# Side-chain variants of a minibinder against a MOSC domain-containing protein

The starting design was a 92-residue helical minibinder that sat against a MOSC domain-containing protein, mainly through its second and third helices. All structures and binding outcomes described here came from computation, not from experiment.

Target sequence: MQVEIVALMASPIHAFEGRPSDGPRPDPEPPGRASVEVRAGLGVVGDRYFGHPAHRRASVTLIAVESLEAVAAELGVPAFDPVLARRTVVLRGADVDGLAGEFTLGGVRFRAHRPANPCAWMDQALAPGAFRALRRRGGIRCAPLTSGVLRLGPTTLDRGE

Starting design: HHHHHSRASDRDFLRLVRRLVRELARRGRISRAMRKWFNRILRSGKVSPWQRRFIFRYVRWLLREHERSGHHGGPSNRVIIRLMRRILRFHQ

The predicted pose of the binder on its target:
Amino acid sequence: MQVEIVALMASPIHAFEGRPSDGPRPDPEPPGRASVEVRAGLGVVGDRYFGHPAHRRASVTLIAVESLEAVAAELGVPAFDPVLARRTVVLRGADVDGLAGEFTLGGVRFRAHRPANPCAWMDQALAPGAFRALRRRGGIRCAPLTSGVLRLGPTTLDRGE
Amino acid sequence: HHHHHSRASDRDFLRLVRRLVRELARRGRISRAMRKWFNRILRSGKVSPWQRRFIFRYVRWLLREHERSGHHGGPSNRVIIRLMRRILRFHQ
Repeated sequence: MQVEIVALMASPIHAFEGRPSDGPRPDPEPPGRASVEVRAGLGVVGDRYFGHPAHRRASVTLIAVESLEAVAAELGVPAFDPVLARRTVVLRGADVDGLAGEFTLGGVRFRAHRPANPCAWMDQALAPGAFRALRRRGGIRCAPLTSGVLRLGPTTLDRGE
Repeated sequence: HHHHHSRASDRDFLRLVRRLVRELARRGRISRAMRKWFNRILRSGKVSPWQRRFIFRYVRWLLREHERSGHHGGPSNRVIIRLMRRILRFHQ
């Protein structure tokens, strides 16, 4: 199916640390990317989850931009910069929360493992109420099965198996 | 005349925010989620630095949305615009 990658991010830091009332930690550089290098079994090069055994099944996160758009509309706030959700990949045109098993995005094969549950930090990162509003639509955690490059813009998403 | 951010300045800031929220609510121009959030802050009388920054972004967005629509409101919209502009003066 045709989809669009509307945002990509990589960041060496875990911005959602400490107390949520203190806000996210600032990135040393803007985390948005025009492209990311994906490595099988490891994740995204330059990202905080890359190569860590504890994150082997969750090194890449995906969210539907439609979920972010719906949350902004429901809360009555400005549209979000999708990079602020701190998901590795933000997609338009797919039921991301319903992805299961193996899928191929932009020529890179992934396995979906579990929901990417929102955390309390979403309120500070996006808007007041976003944490609760993203319940059950916070995206998925997945692992790359193959290596490759993901780029912003139109691409394909094929559900395998 | 500008104010430095202080406790007395916070009371004046929140007084204007209360008036704006009330006017928006009366006109059905504020979501339940945002109204609830503002009311929690107003009841507490305290505003954190991140809450203050979000209020400025929200008010600036509302003002920009109104200007994009070509100022189609009557005299009541002038009240809301004046309140928004007064609130934004606290952003120094």

On binder helix 2, A33, M34 and W37 rested against target L75, V77 and P128, respectively, while nearby S31 hydrogen-bonded to the target's L75 backbone. Helix 3 laid W50, F54, Y58 and W61 across target G76–P78, Q124, A127 and P128. Every mutation was made in the binder, on the current lead (the best design so far, initially the starting design).

## The surface around target L75–P78

Y58R replaced a tyrosine that lay against target V77. Carrying it, the binder was predicted to be greatly impaired in binding relative to the current lead. No reliable pose emerged, probably because a flexible, charged arginine covers a nonpolar valine less well than an aromatic ring does.

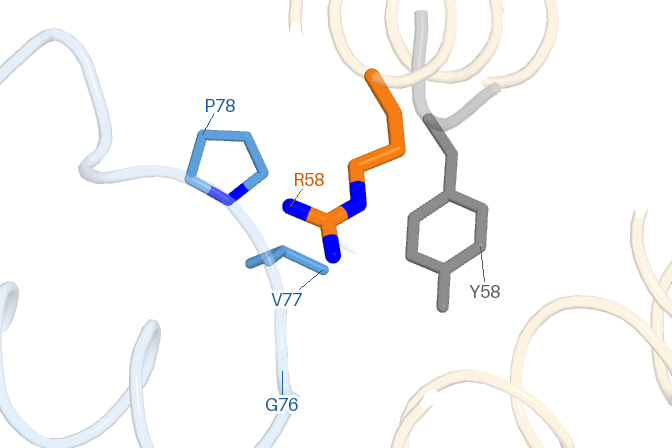
Y58R beside target G76, V77 and P78, with the old side chain in gray, the new one in orange and target residues in blue. Throughout, dashed lines are the polar contacts of just the one model drawn; a bond that most other predictions lack is treated as absent in the text.

A33R lengthened a small side chain that touched target L75. Judged against the current lead, this variant's modelled hold on the target was looser. The arginine still reached L75, but its length and charge may have suited the leucine poorly.

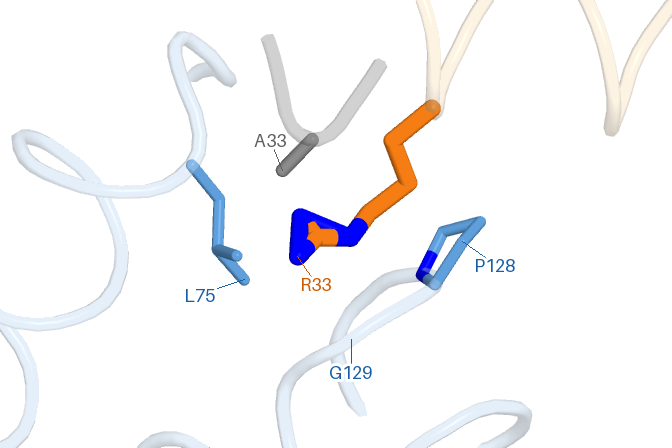
A33R with target L75, P128 and G129.

F54M/Y58R removed the rings that met target V77, A127 and P128 (F54) and V77 (Y58). Compared with the current lead, the pair was predicted to reduce affinity sharply. The binder could not be placed with confidence. Y58R alone had done likewise, so the effect of the methionine remained unknown.

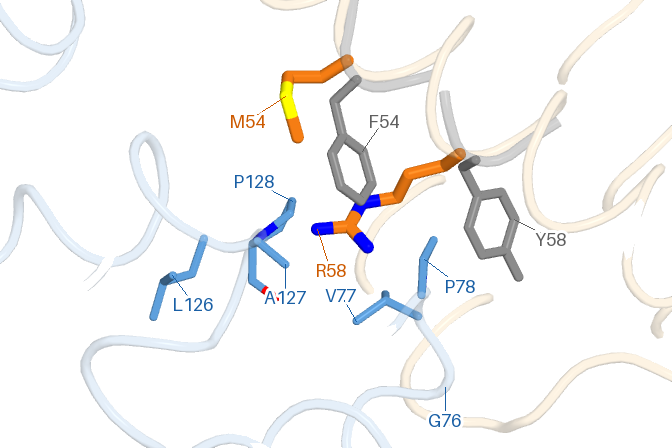
F54M/Y58R, overlaid on the earlier design's pose, with target G76–P78 and L126–P128.

W37I/W61V shrank the tryptophans lying on target P128 and G76–P78, respectively. With both mutations, computed binding was severely weakened relative to the current lead, and the pose was uncertain. Short aliphatic side chains presumably lacked the broad faces that pack well against proline, although neither mutation was tested alone.

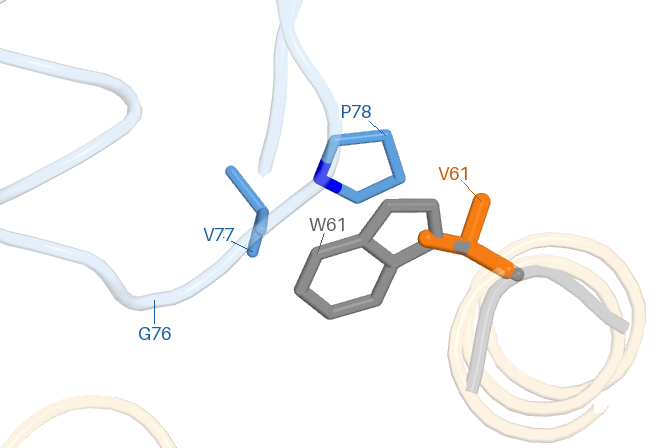
W61V, overlaid on the earlier design's pose, with target G76, V77 and P78.

A33Y/Y58L altered the residues touching target L75 and V77, respectively. The variant's predicted grip was far looser than the current lead's, and it had no dependable pose. Crowding at position 33, loss of the ring at 58, or both could have been responsible.

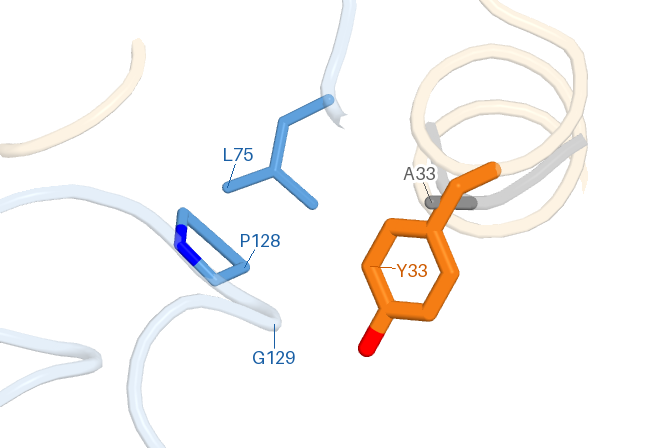
A33Y with target L75, P128 and G129.

A33T put a small, branched residue in place of the alanine on target L75. It was predicted to enhance affinity over the current lead. Threonine kept the same partner and may have fitted against it more snugly, without the bulk of arginine. This variant became the current lead.

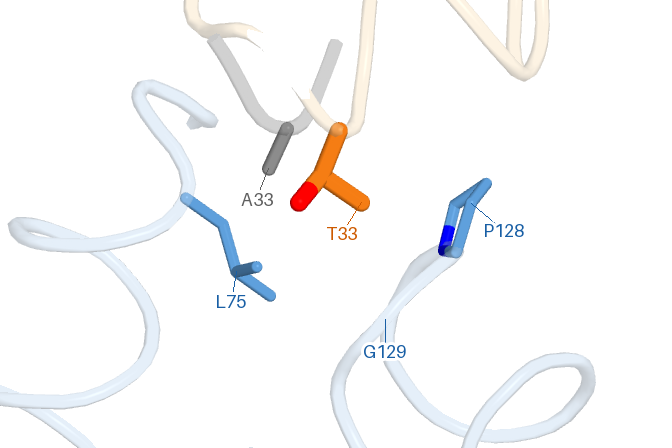
A33T with target L75, P128 and G129.

T33V exchanged the hydroxyl of that threonine, which lay against target L75, for a methyl group. Modelled binding was essentially unchanged from the current lead. Valine also touched L75, suggesting that the compact, branched shape mattered more than the hydroxyl. T33 was retained.

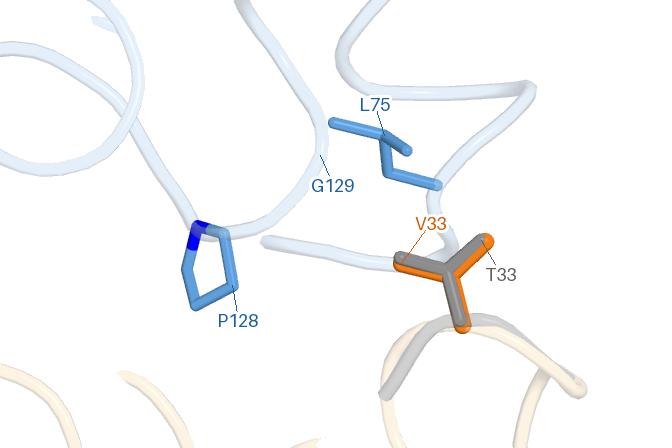
T33V with target L75, P128 and G129.

W61F reduced the ring system spanning target G76, V77 and P78. Against the current lead, the variant's computed hold was looser. Phenylalanine kept V77 and P78 but no longer reached G76, so the breadth of the indole probably helped to cover this loop.

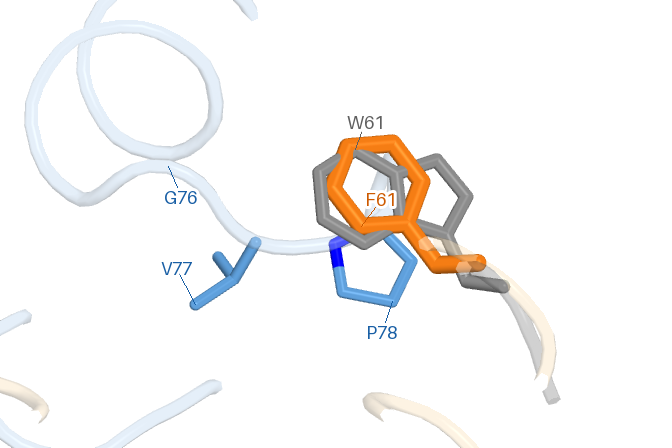
W61F with target G76, V77 and P78.

## The target P128 region and outlying binder positions

H2N/W37F changed a histidine with no persistent target contact and the tryptophan on target P128. The pair was predicted to enhance affinity greatly over the current lead. F37 stayed on P128 and N2 remained off the interface. Elsewhere, binder S48 and W50 gained packing against target S21, and W50 formed a backbone-to-backbone hydrogen bond with it. The smaller ring may have let the binder settle toward S21, but the two mutations were not separated. Both were carried forward in the new current lead.

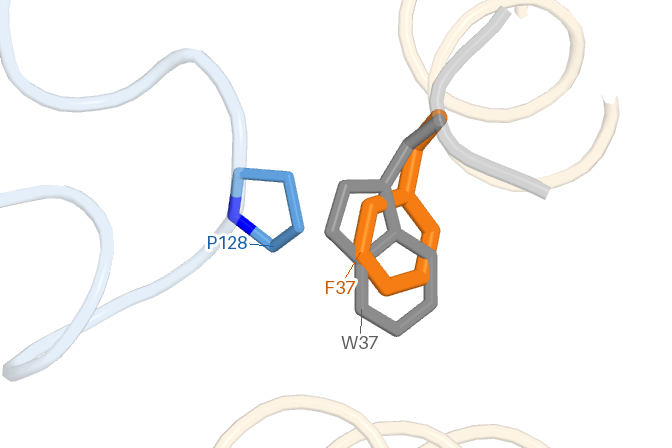
W37F with target P128.

L42F enlarged a helix 2 residue that had no lasting contact with the target. Carrying it, the binder was predicted to bind about as well as the current lead. The phenylalanine also stayed clear of the interface, which likely explained the indifference, and it was not adopted.

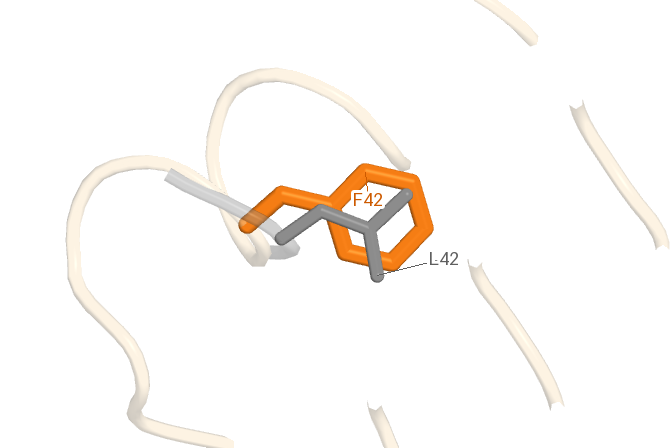
L42F, with no target residue near enough to be drawn.

F37Y added a hydroxyl to the ring on target P128. The variant's modelled hold was much looser than the current lead's. Tyrosine still met P128, but binder S48 lost target S21, and W50 lost both its backbone bond to S21 and its packing on target D123. The hydroxyl may have been too bulky or polar for this spot, shifting the binder enough to disturb distant contacts.

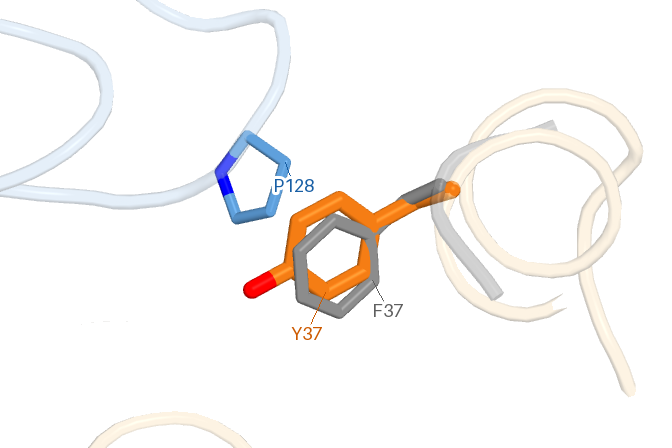
F37Y with target P128.

F54T removed the ring bridging target V77, A127 and P128. Compared with the current lead, it was predicted to reduce affinity steeply, and no convincing pose was found. A small polar residue probably could not fill the nonpolar space between these target segments.

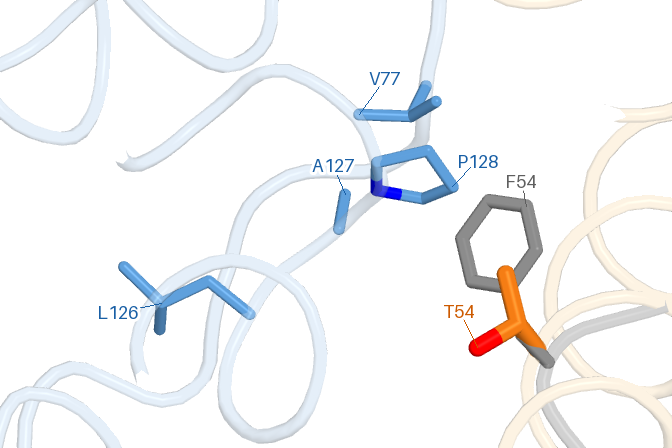
F54T with target V77 and L126–P128.

N39R/S76A changed residues in binder helices 2 and 4, neither in steady contact with the target. Predicted binding was about level with that of the current lead. The replacements likewise stayed off the interface, consistent with the lack of effect, and were not kept.

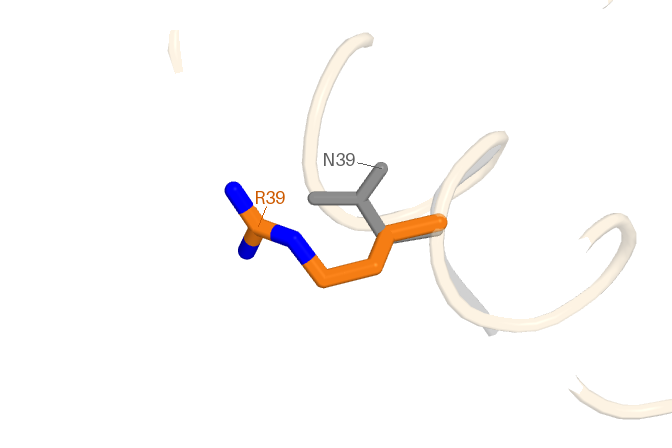
N39R, with no target residue near enough to be drawn.

## Binder helix 3 and the target backbone

R57Q/I87V replaced an arginine that, in the current lead, hydrogen-bonded to the backbone of target L126, along with a helix 4 isoleucine outside the interface. The variant's computed grip was looser than the lead's. Q57 lost the bond and only grazed target P78, while V87 made no steady contact. Glutamine was plausibly too short to reach L126, though a contribution from I87V could not be excluded.

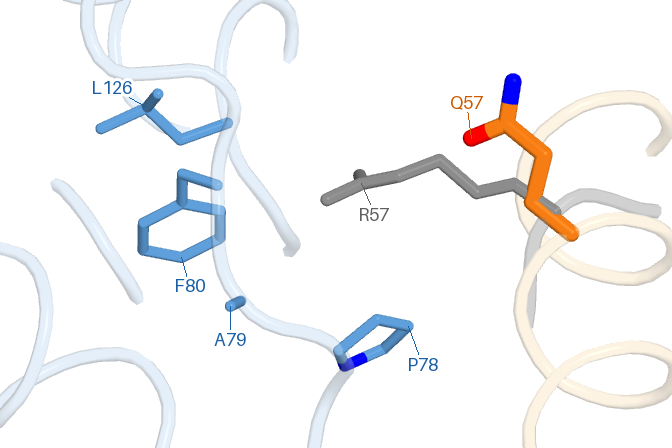
R57Q with target P78, A79, F80 and L126.

R53Q/F54I altered an arginine hydrogen-bonded to the backbone of target D22 and the ring on target V77, A127 and P128. Together they were predicted to lower affinity far below that of the current lead. Q53 had no stable partner, and I54 kept only P128. Binder T33 moved from target L75 to P128, and S48 left target S21. W50 traded its backbone-to-backbone bond for a different hydrogen bond to the S21 backbone and gained packing on target G23. The binder appeared to have slipped, and either mutation could have contributed.

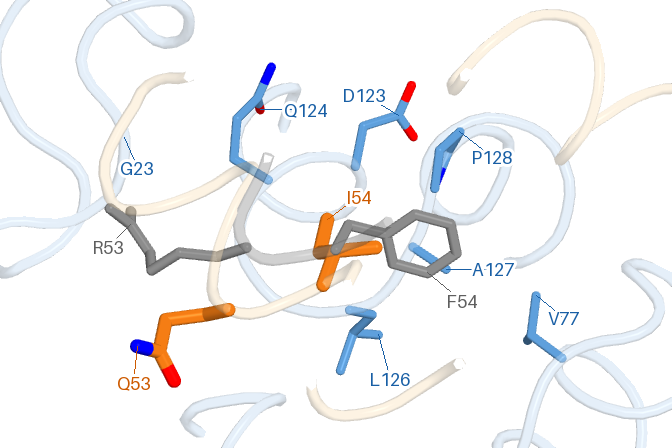
R53Q/F54I with target G23, V77, D123, Q124 and L126–P128.

M34L/R57L changed the methionine then resting on target V77 and P128 and the arginine bonded to the target's L126 backbone. Modelled binding was badly impaired relative to the current lead. L34 kept both partners, but L57, which has no side-chain hydrogen-bond donor, disengaged. Binder S48 lost target S21, and W50 lost its S21 backbone bond and its contact with target D123. Loss of the arginine was a plausible cause, as with R57Q/I87V, but branching at position 34 may also have mattered.

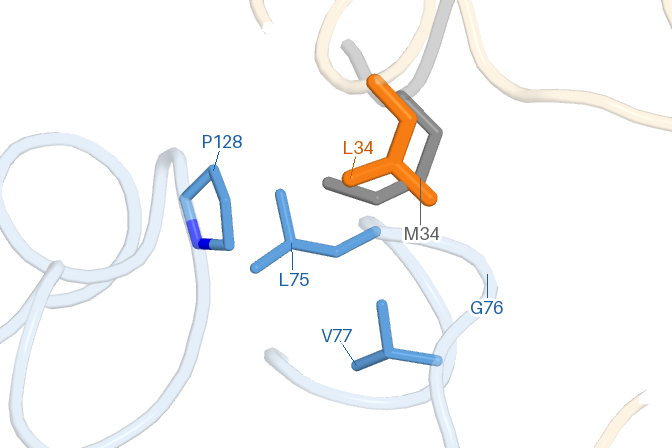
M34L with target L75–V77 and P128.

F37W/F54Y enlarged both phenylalanines on target P128, of which F54 also touched V77 and A127. This variant's predicted hold was far looser than the current lead's. Both rings stayed on P128 and Y54 kept A127, but it lost V77. Binder S31 gained packing on target L75, whereas S48 and W50 let go of target S21. That loss mirrored the gain seen with H2N/W37F and pointed to position 37, although the hydroxyl at 54 could have shared the blame.

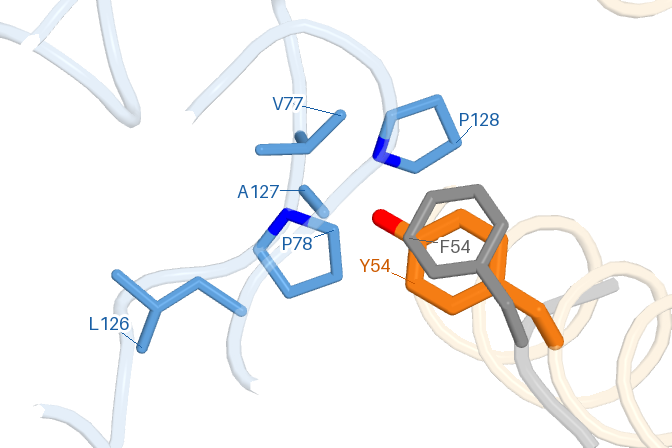
F54Y with target V77, P78 and L126–P128.

W50V shortened a tryptophan that lay against target S21, D123, Q124 and P128 and shared a backbone hydrogen bond with S21. It was predicted to reduce affinity heavily compared with the current lead. Valine kept only Q124, while binder S48 lost target S21 and R53 lost its bond to target D22. The large indole probably tied these target segments together and held neighboring binder residues in place.

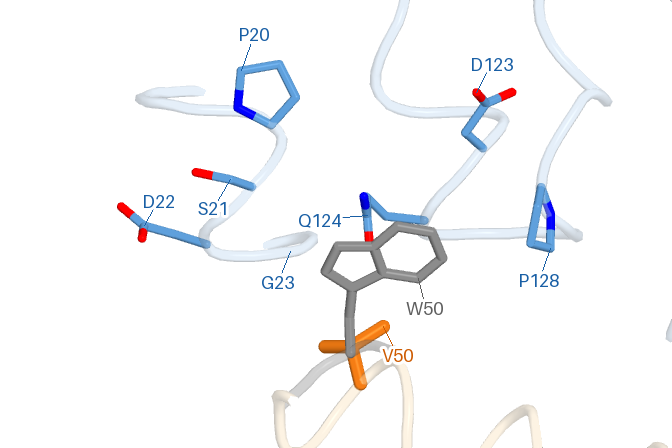
W50V with target P20–G23, D123, Q124 and P128.

## The resulting interface

The best design overall was H2N/A33T/W37F. It had a confidently modelled interface and was predicted to bind far better than the starting design.

Final design: HNHHHSRASDRDFLRLVRRLVRELARRGRISRTMRKFFNRILRSGKVSPWQRRFIFRYVRWLLREHERSGHHGGPSNRVIIRLMRRILRFHQ

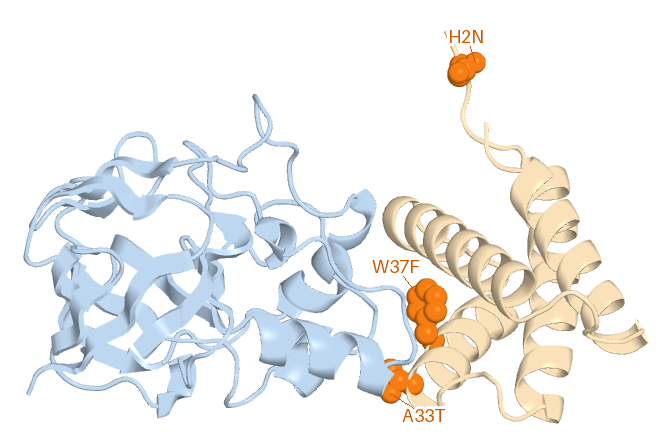
The final complex, with the target in pale blue, the binder in pale orange and side chains that differ from the start as orange spheres.

The predictions favored aromatic coverage of the target's nonpolar V77–P128 surface. On binder helix 3, that meant phenylalanine at 54 between V77 and P128, tyrosine at 58 on V77, and tryptophans at 50 (spanning S21 to P128) and 61 (over G76–P78). On helix 2, they favored a small, branched threonine or valine at 33 against target L75 and an unsubstituted phenyl ring at 37 on P128, with M34 retained between V77 and P128.

The favored polar contacts were to the target's backbone: binder S31 to L75, W50 to S21, R53 to D22 and R57 to L126. The case for keeping M34 and the two arginines rested only on paired mutations. The predictions argued against shrinking the helix 3 aromatics, placing arginine at 33 or 58, or adding a hydroxyl at 37. Loss of the S21 contacts repeatedly accompanied much weaker predicted binding, whereas the changes tried at outlying positions 39, 42 and 76 offered no computed gain.